Minibinder variants against a bacterial tRNA-specific adenosine deaminase

A phenylalanine stands out on one face of bacterial tRNA-specific adenosine deaminase, an aromatic ring in a mostly helical site rich in leucines and charged side chains. That site was the target for a 63-residue minibinder.

Target sequence: MTDSEKYMKEALLEAEKAFSAGEVPIGAVMVRDGEIIARGHNLRNSAKNPLRHAEIDVINEAAGIVGDWRLEDCTLYVTVEPCPMCAGAIVQARIPKVVFGTRNTKAGCAGSILDLLNEPRFNHQVAVEEGILQEECGQMMRLFFKRFRKNNAPLLTEE

Starting binder: DEEELRNGIRYLRDNYGMEFSEEQTKHPYFVAIIKVLAQARRTGDPEGLKDAVEAAKEFKKLQ

A model of the two together, with the target as the first chain:
Amino acid sequence: MTDSEKYMKEALLEAEKAFSAGEVPIGAVMVRDGEIIARGHNLRNSAKNPLRHAEIDVINEAAGIVGDWRLEDCTLYVTVEPCPMCAGAIVQARIPKVVFGTRNTKAGCAGSILDLLNEPRFNHQVAVEEGILQEECGQMMRLFFKRFRKNNAPLLTEE
Amino acid sequence: DEEELRNGIRYLRDNYGMEFSEEQTKHPYFVAIIKVLAQARRTGDPEGLKDAVEAAKEFKKLQ
Repeated sequence: MTDSEKYMKEALLEAEKAFSAGEVPIGAVMVRDGEIIARGHNLRNSAKNPLRHAEIDVINEAAGIVGDWRLEDCTLYVTVEPCPMCAGAIVQARIPKVVFGTRNTKAGCAGSILDLLNEPRFNHQVAVEEGILQEECGQMMRLFFKRFRKNNAPLLTEE
Repeated sequence: DEEELRNGIRYLRDNYGMEFSEEQTKHPYFVAIIKVLAQARRTGDPEGLKDAVEAAKEFKKLQ
């Protein structure tokens, strides 16, 4: 099992926590010097707050641990391609690398709808590795929507 | 929950002939599948049961 797979499995563990709480199952971890320094998962519905995405929470926690808003020696692992908000936050935090599992065809901004992580006019670009544990990440999302669309039809997911 | 995980593993083995390695049973997606299975069994939800069993079959193919 590669290091990328190891850390993505930890992000997927966070996604499972969201799944169990009835949240869209997106999870993330931040890694620095081979150590996970922050972890989080989607809390948008539970917290009634549109900003409570896995990536935002993890960036917030990591900045506190590092003691700097610049996360220049960190890698973010997230189970689903970042949305516009989170892609922008990743650039603003100067994160040098993002690893994601499955694409977000409706709102993904790391190559699906737009690519905010490699916009040459920005003052920072982000290395991207995609497809790590892709099938498991995608299957967890699909299982969630099968269950929650049929039973309680909550509003949509992570967009 | 260890009891719920154990019960789900037994159910899939006994009713569908599916066996999983220790590594597979620790996988976060497998844990999510078992939670769906357990809920479907408690509530008598045939669609939930089908969804969980199908997800378990697909997961087994990946490993």

Nothing was measured in a lab, so every structure and outcome here is a computed prediction. Each step mutated the best binder so far, which I'll call the reference.

Step 1 was Y29S, at a tyrosine in binder helix 3 that lay against target Gln139, Met140 and Leu143. The prediction flagged it as probably looser than the reference. No reliable pose emerged, but serine is presumably too small and polar to cover that largely greasy patch.

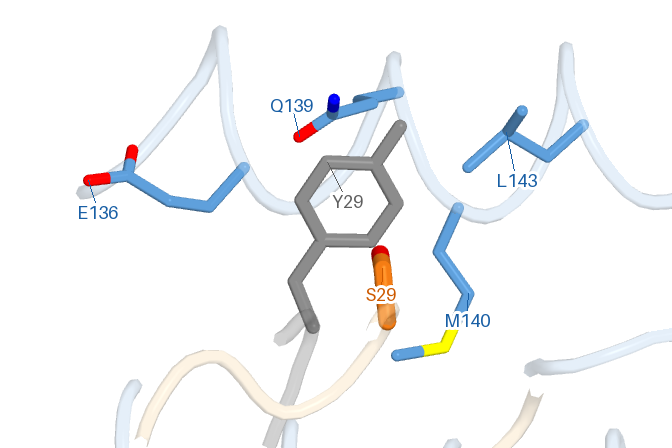
Y29S, with the old side chain in gray, the new one in orange, and target Glu136, Gln139, Met140 and Leu143 in blue. In every panel, a dashed line is a polar contact in that particular model; the text counts only contacts that most of the models share.

Step 2, A55V, enlarged a helix 4 alanine that rested on target Leu143. Predicted binding afterwards was sharply reduced. The complex could not be modelled confidently, and my guess is that the helices sit too close here for two extra methyl groups.

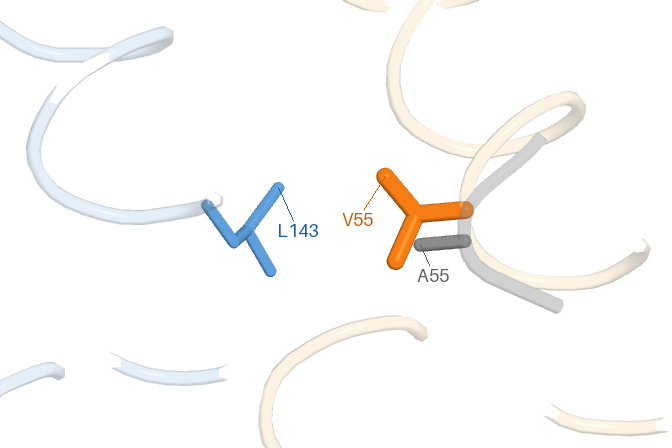
A55V beside target Leu143.

Step 3 was K35E/V36Y in helix 3. Binder Lys35 had a salt bridge to target Glu16 and a hydrogen bond to Ser20, while binder Val36 nestled against target Phe19, Leu143 and Arg147. What the pair did, basically, was reduce predicted binding, leaving no dependable pose. Charge repulsion at one position or crowding at the other could explain it, but the two cannot be separated.

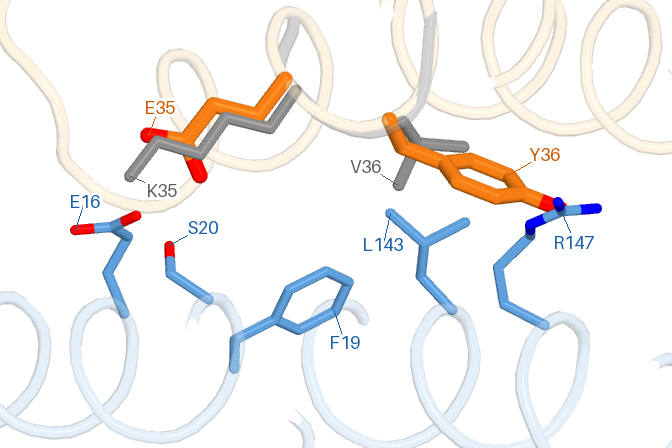
K35E/V36Y laid onto the earlier design's pose, with target Glu16, Phe19, Ser20, Leu143 and Arg147.

Step 4, P28W, replaced a helix 3 proline touching target Leu12 and Leu13. Compared with the reference, it was predicted to lower affinity greatly. The placement became uncertain. Tryptophan may be too bulky, and proline may also help start the helix.

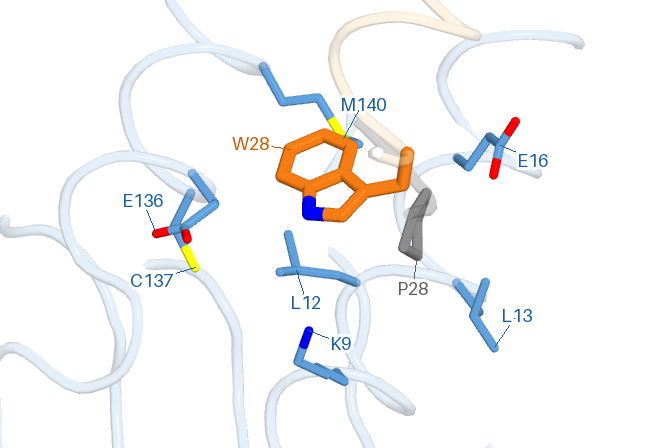
P28W among target residues including Leu12, Leu13, Glu16 and Met140.

Step 5, A55R, returned to the alanine facing target Leu143. It was flagged as probably far looser in the prediction, with no trustworthy pose. Like valine, arginine likely needs more room than exists, and it brings a charge to a hydrophobic contact.

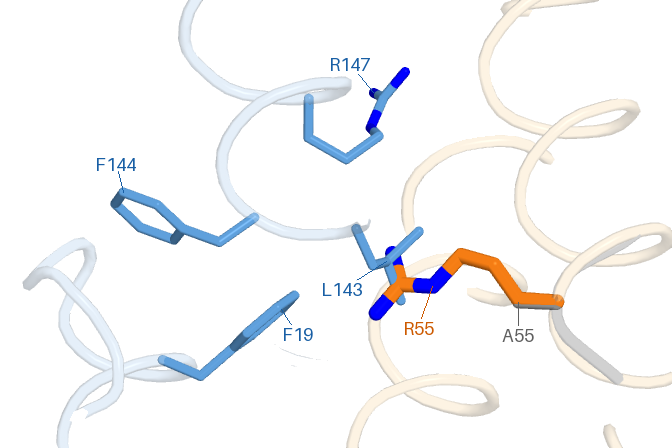
A55R laid onto the earlier design's pose, with target Phe19, Leu143, Phe144 and Arg147.

Step 6 was E47F, at a helix 4 glutamate paired with target Lys150. Computed binding was, tentatively, reduced. The new contacts could not be read, though phenylalanine cannot form that salt bridge.

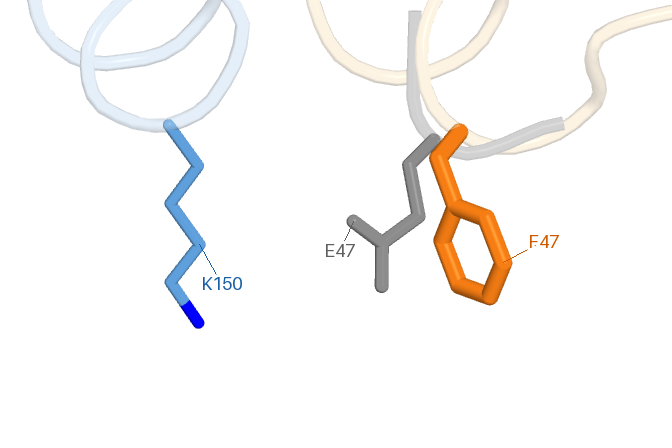
E47F near target Lys150.

Step 7, K26D, reversed the charge of a helix 2 lysine with no consistent target contact. What it did, basically, was boost predicted binding by a wide margin, and it became the reference. The aspartate only grazed target Lys9. Since charges interact at a distance, relief of repulsion between the two lysines is a plausible reason.

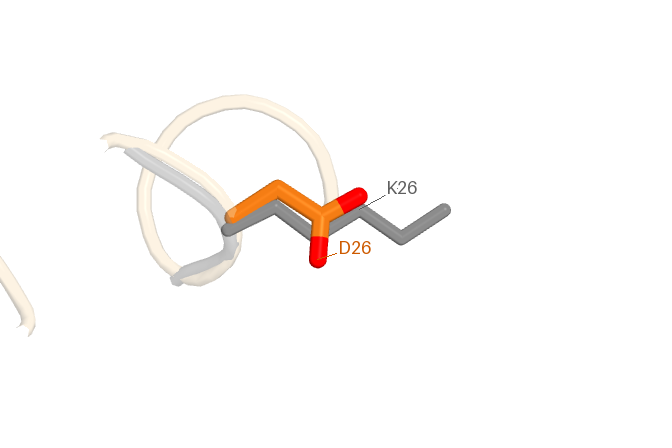
K26D, with no target residue close enough to be drawn.

Step 8, L62Y, changed a helix 4 leucine lying across target Glu135 and Glu136. It was predicted to reduce affinity relative to the new reference. Tyrosine kept only the Glu135 contact. Elsewhere, binder Lys35 settled against target Ser20, binder Glu58 came near the like-charged target Glu135, and binder Tyr29 lost a hydrogen bond to the backbone of target Gln139. The larger ring may have nudged the binder into a poorer position.

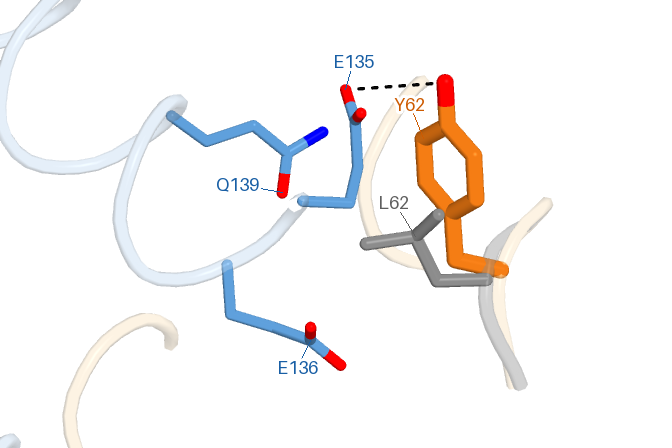
L62Y with target Glu135, Glu136 and Gln139.

Step 9 was D51T/E58D in helix 4. Binder Asp51 touched target Lys146 and paired with Lys150, while binder Glu58 just reached target Gln139. The prediction flagged this variant as probably much looser and gave no firm pose. Losing an acid beside those lysines is a reasonable suspect, although neither mutation was tested alone.

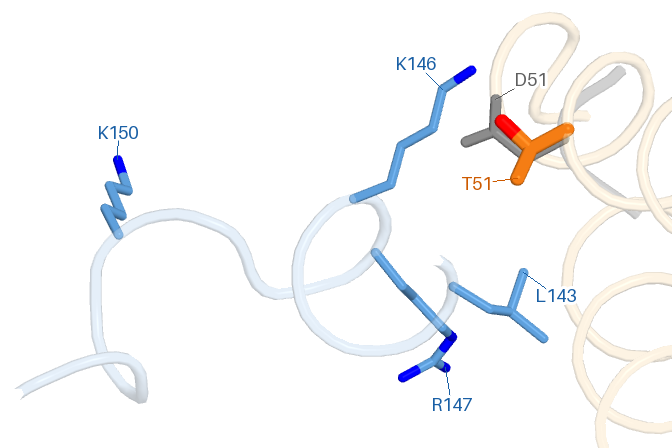
D51T with target Leu143, Lys146, Arg147 and Lys150.

Step 10, D45H, replaced a loop aspartate that formed a salt bridge with target Arg147. Modelled binding afterwards was heavily reduced. The geometry was unresolved, but a mostly neutral histidine is probably a poor partner for arginine.

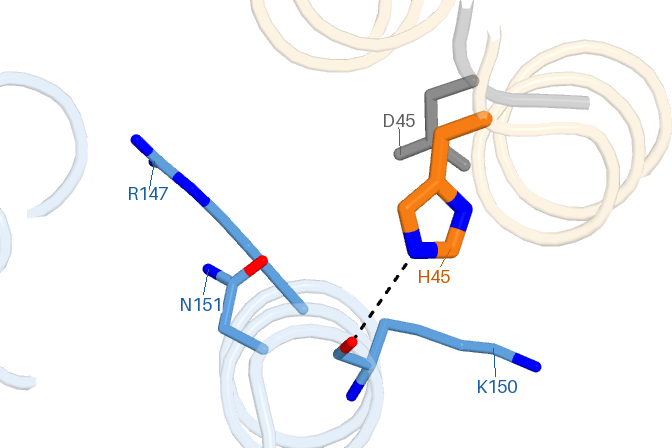
D45H with target Arg147, Lys150 and Asn151.

Step 11 was V36M, at the valine seated against target Phe19, Leu143 and Arg147. Basically, it cut predicted binding severely. No convincing complex resulted, which suggests that a longer side chain fits badly even when it is hydrophobic and flexible.

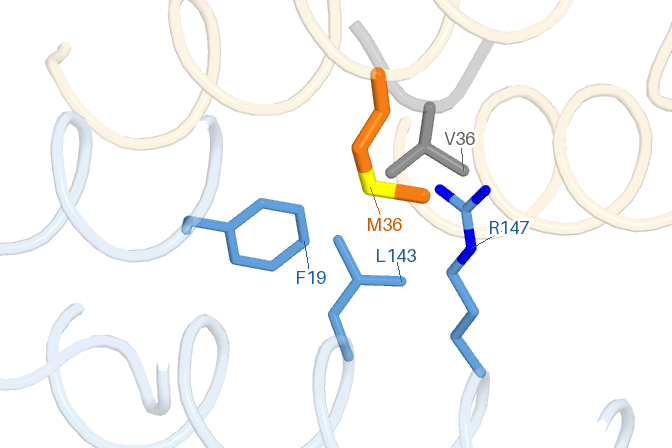
V36M with target Phe19, Leu143 and Arg147.

Step 12, V36I, added a single carbon against those same target residues. Compared with the reference, it was predicted to reduce affinity greatly, again without a reliable pose. Every replacement tried here was larger than valine, so a tight size limit is the simplest inference.

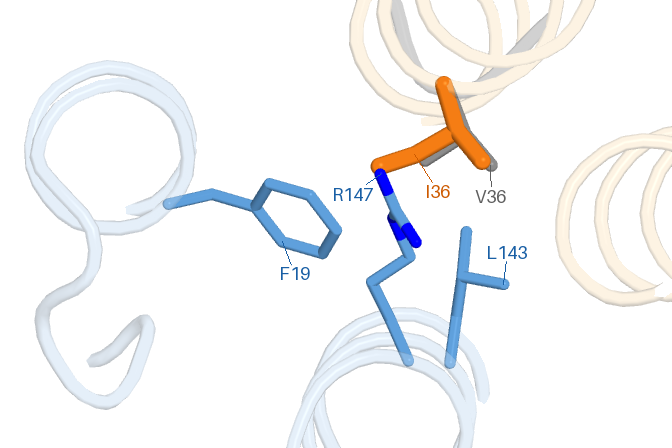
V36I with target Phe19, Leu143 and Arg147.

Step 13 was E4F/Y29L. Binder Glu4, in helix 1, had no lasting target contact, while binder Tyr29 covered target Gln139, Met140 and Leu143 and hydrogen bonded to the Gln139 backbone. The prediction flagged the pair as probably tighter, and both mutations joined the reference. The new leucine sat against target Glu136, Gln139 and Met140, and the phenylalanine found no regular partner. Leucine may supply the hydrophobic cover that serine lacked, but the gain cannot be assigned to either mutation alone.

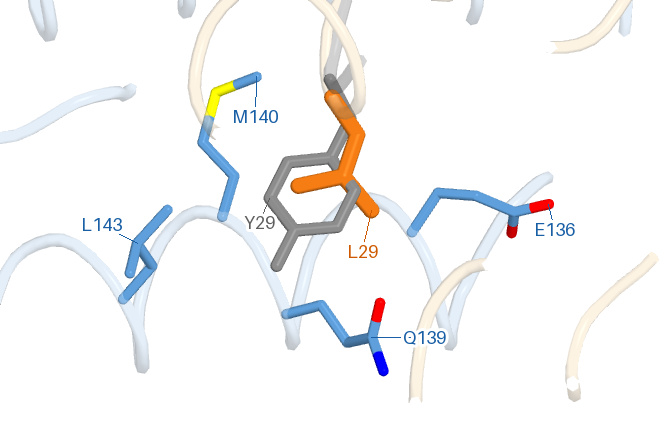
Y29L with target Glu136, Gln139, Met140 and Leu143.

Step 14, H27S, changed a loop histidine leaning on target Glu136. Predicted binding was tentatively improved, and the mutation was carried forward. Serine made no persistent contact itself, but binder Asp26 now formed a salt bridge with target Lys9, and binder Lys35 reached target Leu156. A smaller loop residue may have let its neighbours settle more favorably.

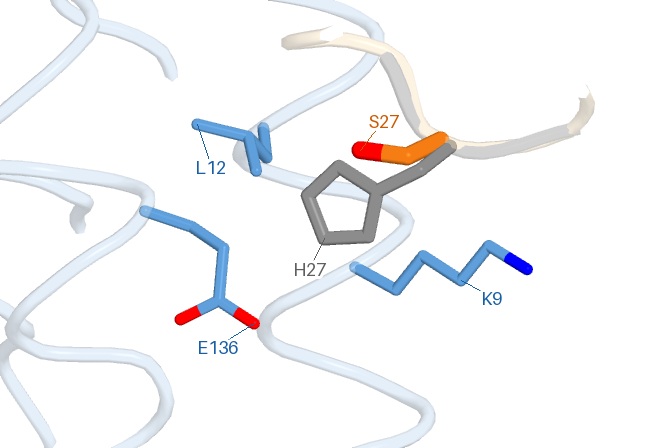
H27S with target Lys9, Leu12 and Glu136.

Step 15, D51G, removed the helix 4 aspartate, which by now lay against target Lys146 and Arg147 and formed a salt bridge with the latter. What this did was reduce predicted binding drastically. Glycine held no target contact, and binder Lys35, Asp45 and Ala55 lost target Leu156, Arg147 and Leu143, respectively. Binder Ala32 gained a contact with target Met140, and binder Gln39 a hydrogen bond to target Arg147. The missing charge probably mattered, and glycine may also have loosened the helix.

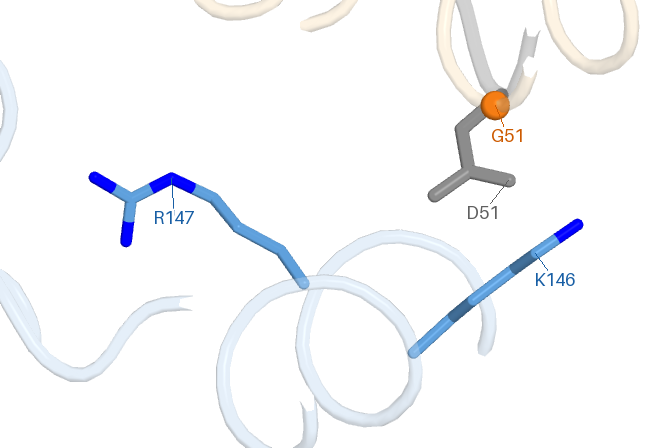
D51G with target Lys146 and Arg147.

Step 16, L62V, shortened the leucine on target Glu135 and Glu136. It was predicted to roughly preserve affinity, so the reference stayed. Valine only skimmed target Glu135 and Gln139, binder Gln63 picked up target Glu136, and binder Lys35 left target Leu156. This position seems to accept a smaller aliphatic residue more readily than tyrosine.

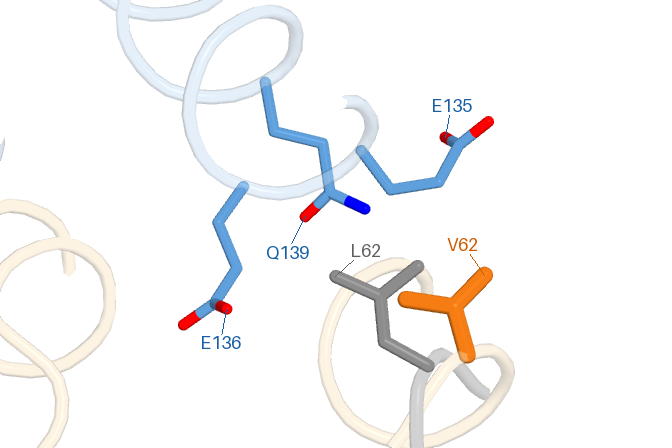
L62V with target Glu135, Glu136 and Gln139.

Step 17, E54Q, neutralized a helix 4 glutamate paired with target Lys146. The prediction flagged it as probably indistinguishable from the reference, and it was not kept. Glutamine scarcely reached the lysine, and binder Gln39 lost contact with target Leu155. That salt bridge apparently added little, as is common when water competes for the charges.

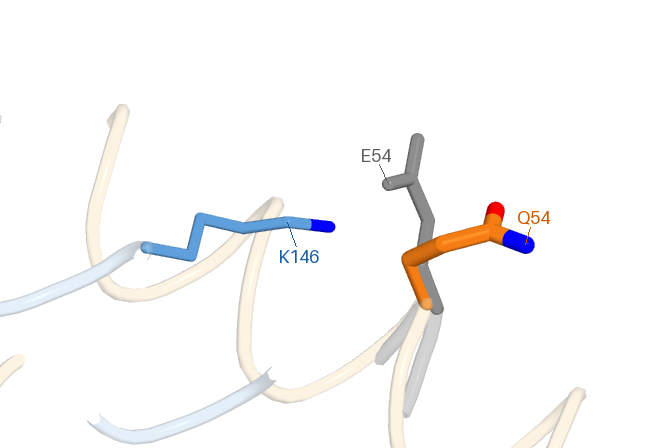
E54Q beside target Lys146.

Step 18, D26T, replaced the aspartate bridging to target Lys9. Predicted binding was, tentatively, unchanged, and the reference kept its aspartate. Threonine hydrogen bonded to the lysine, while binder Lys35 lost target Leu156 and binder Ala55 lost a backbone hydrogen bond to target Gln139. This suggests that K26D helped mainly by removing a positive charge.

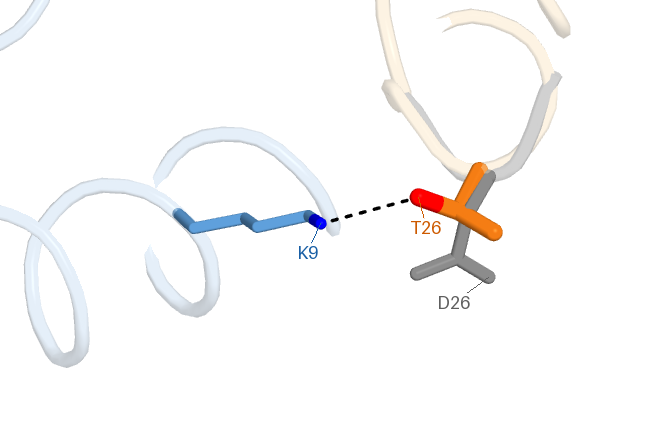
D26T beside target Lys9.

The best design overall was the step 14 variant, E4F/K26D/H27S/Y29L, which ranked far above the start and had a confidently predicted interface.

Its sequence: DEEFLRNGIRYLRDNYGMEFSEEQTDSPLFVAIIKVLAQARRTGDPEGLKDAVEAAKEFKKLQ

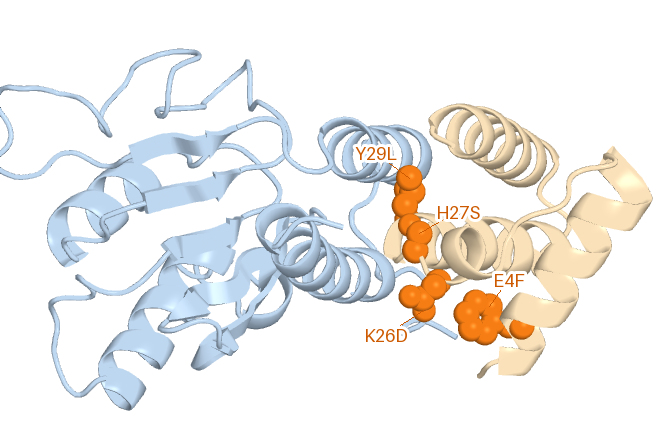
The final complex, with the target pale blue, the binder pale orange, and the side chains that differ from the start as orange spheres.

For this target, the predictions favored a compact hydrophobic centre: binder Pro28 on target Leu12 and Leu13, binder Val36 against target Phe19 and Leu143, and binder Ala55 on that same Leu143. Every enlargement at those binder positions fared worse, even by one carbon. Binder position 29 appeared to need a sizeable hydrophobic side chain over target Met140, with leucine in the best design.

Around that centre, the predictions favored aspartates at binder positions 45 and 51, facing target Arg147, and glutamate over phenylalanine at 47. Binder Lys35 complemented target Glu16, though it was never changed alone. Near target Lys9, the preference was for aspartate or threonine at binder position 26 and serine at 27. Binder position 54 tolerated glutamine, and 62 tolerated valine. The things to avoid, going by these predictions, were extra bulk in the centre, loss of the acids facing the arginine, lysine at binder position 26 and tyrosine at 62.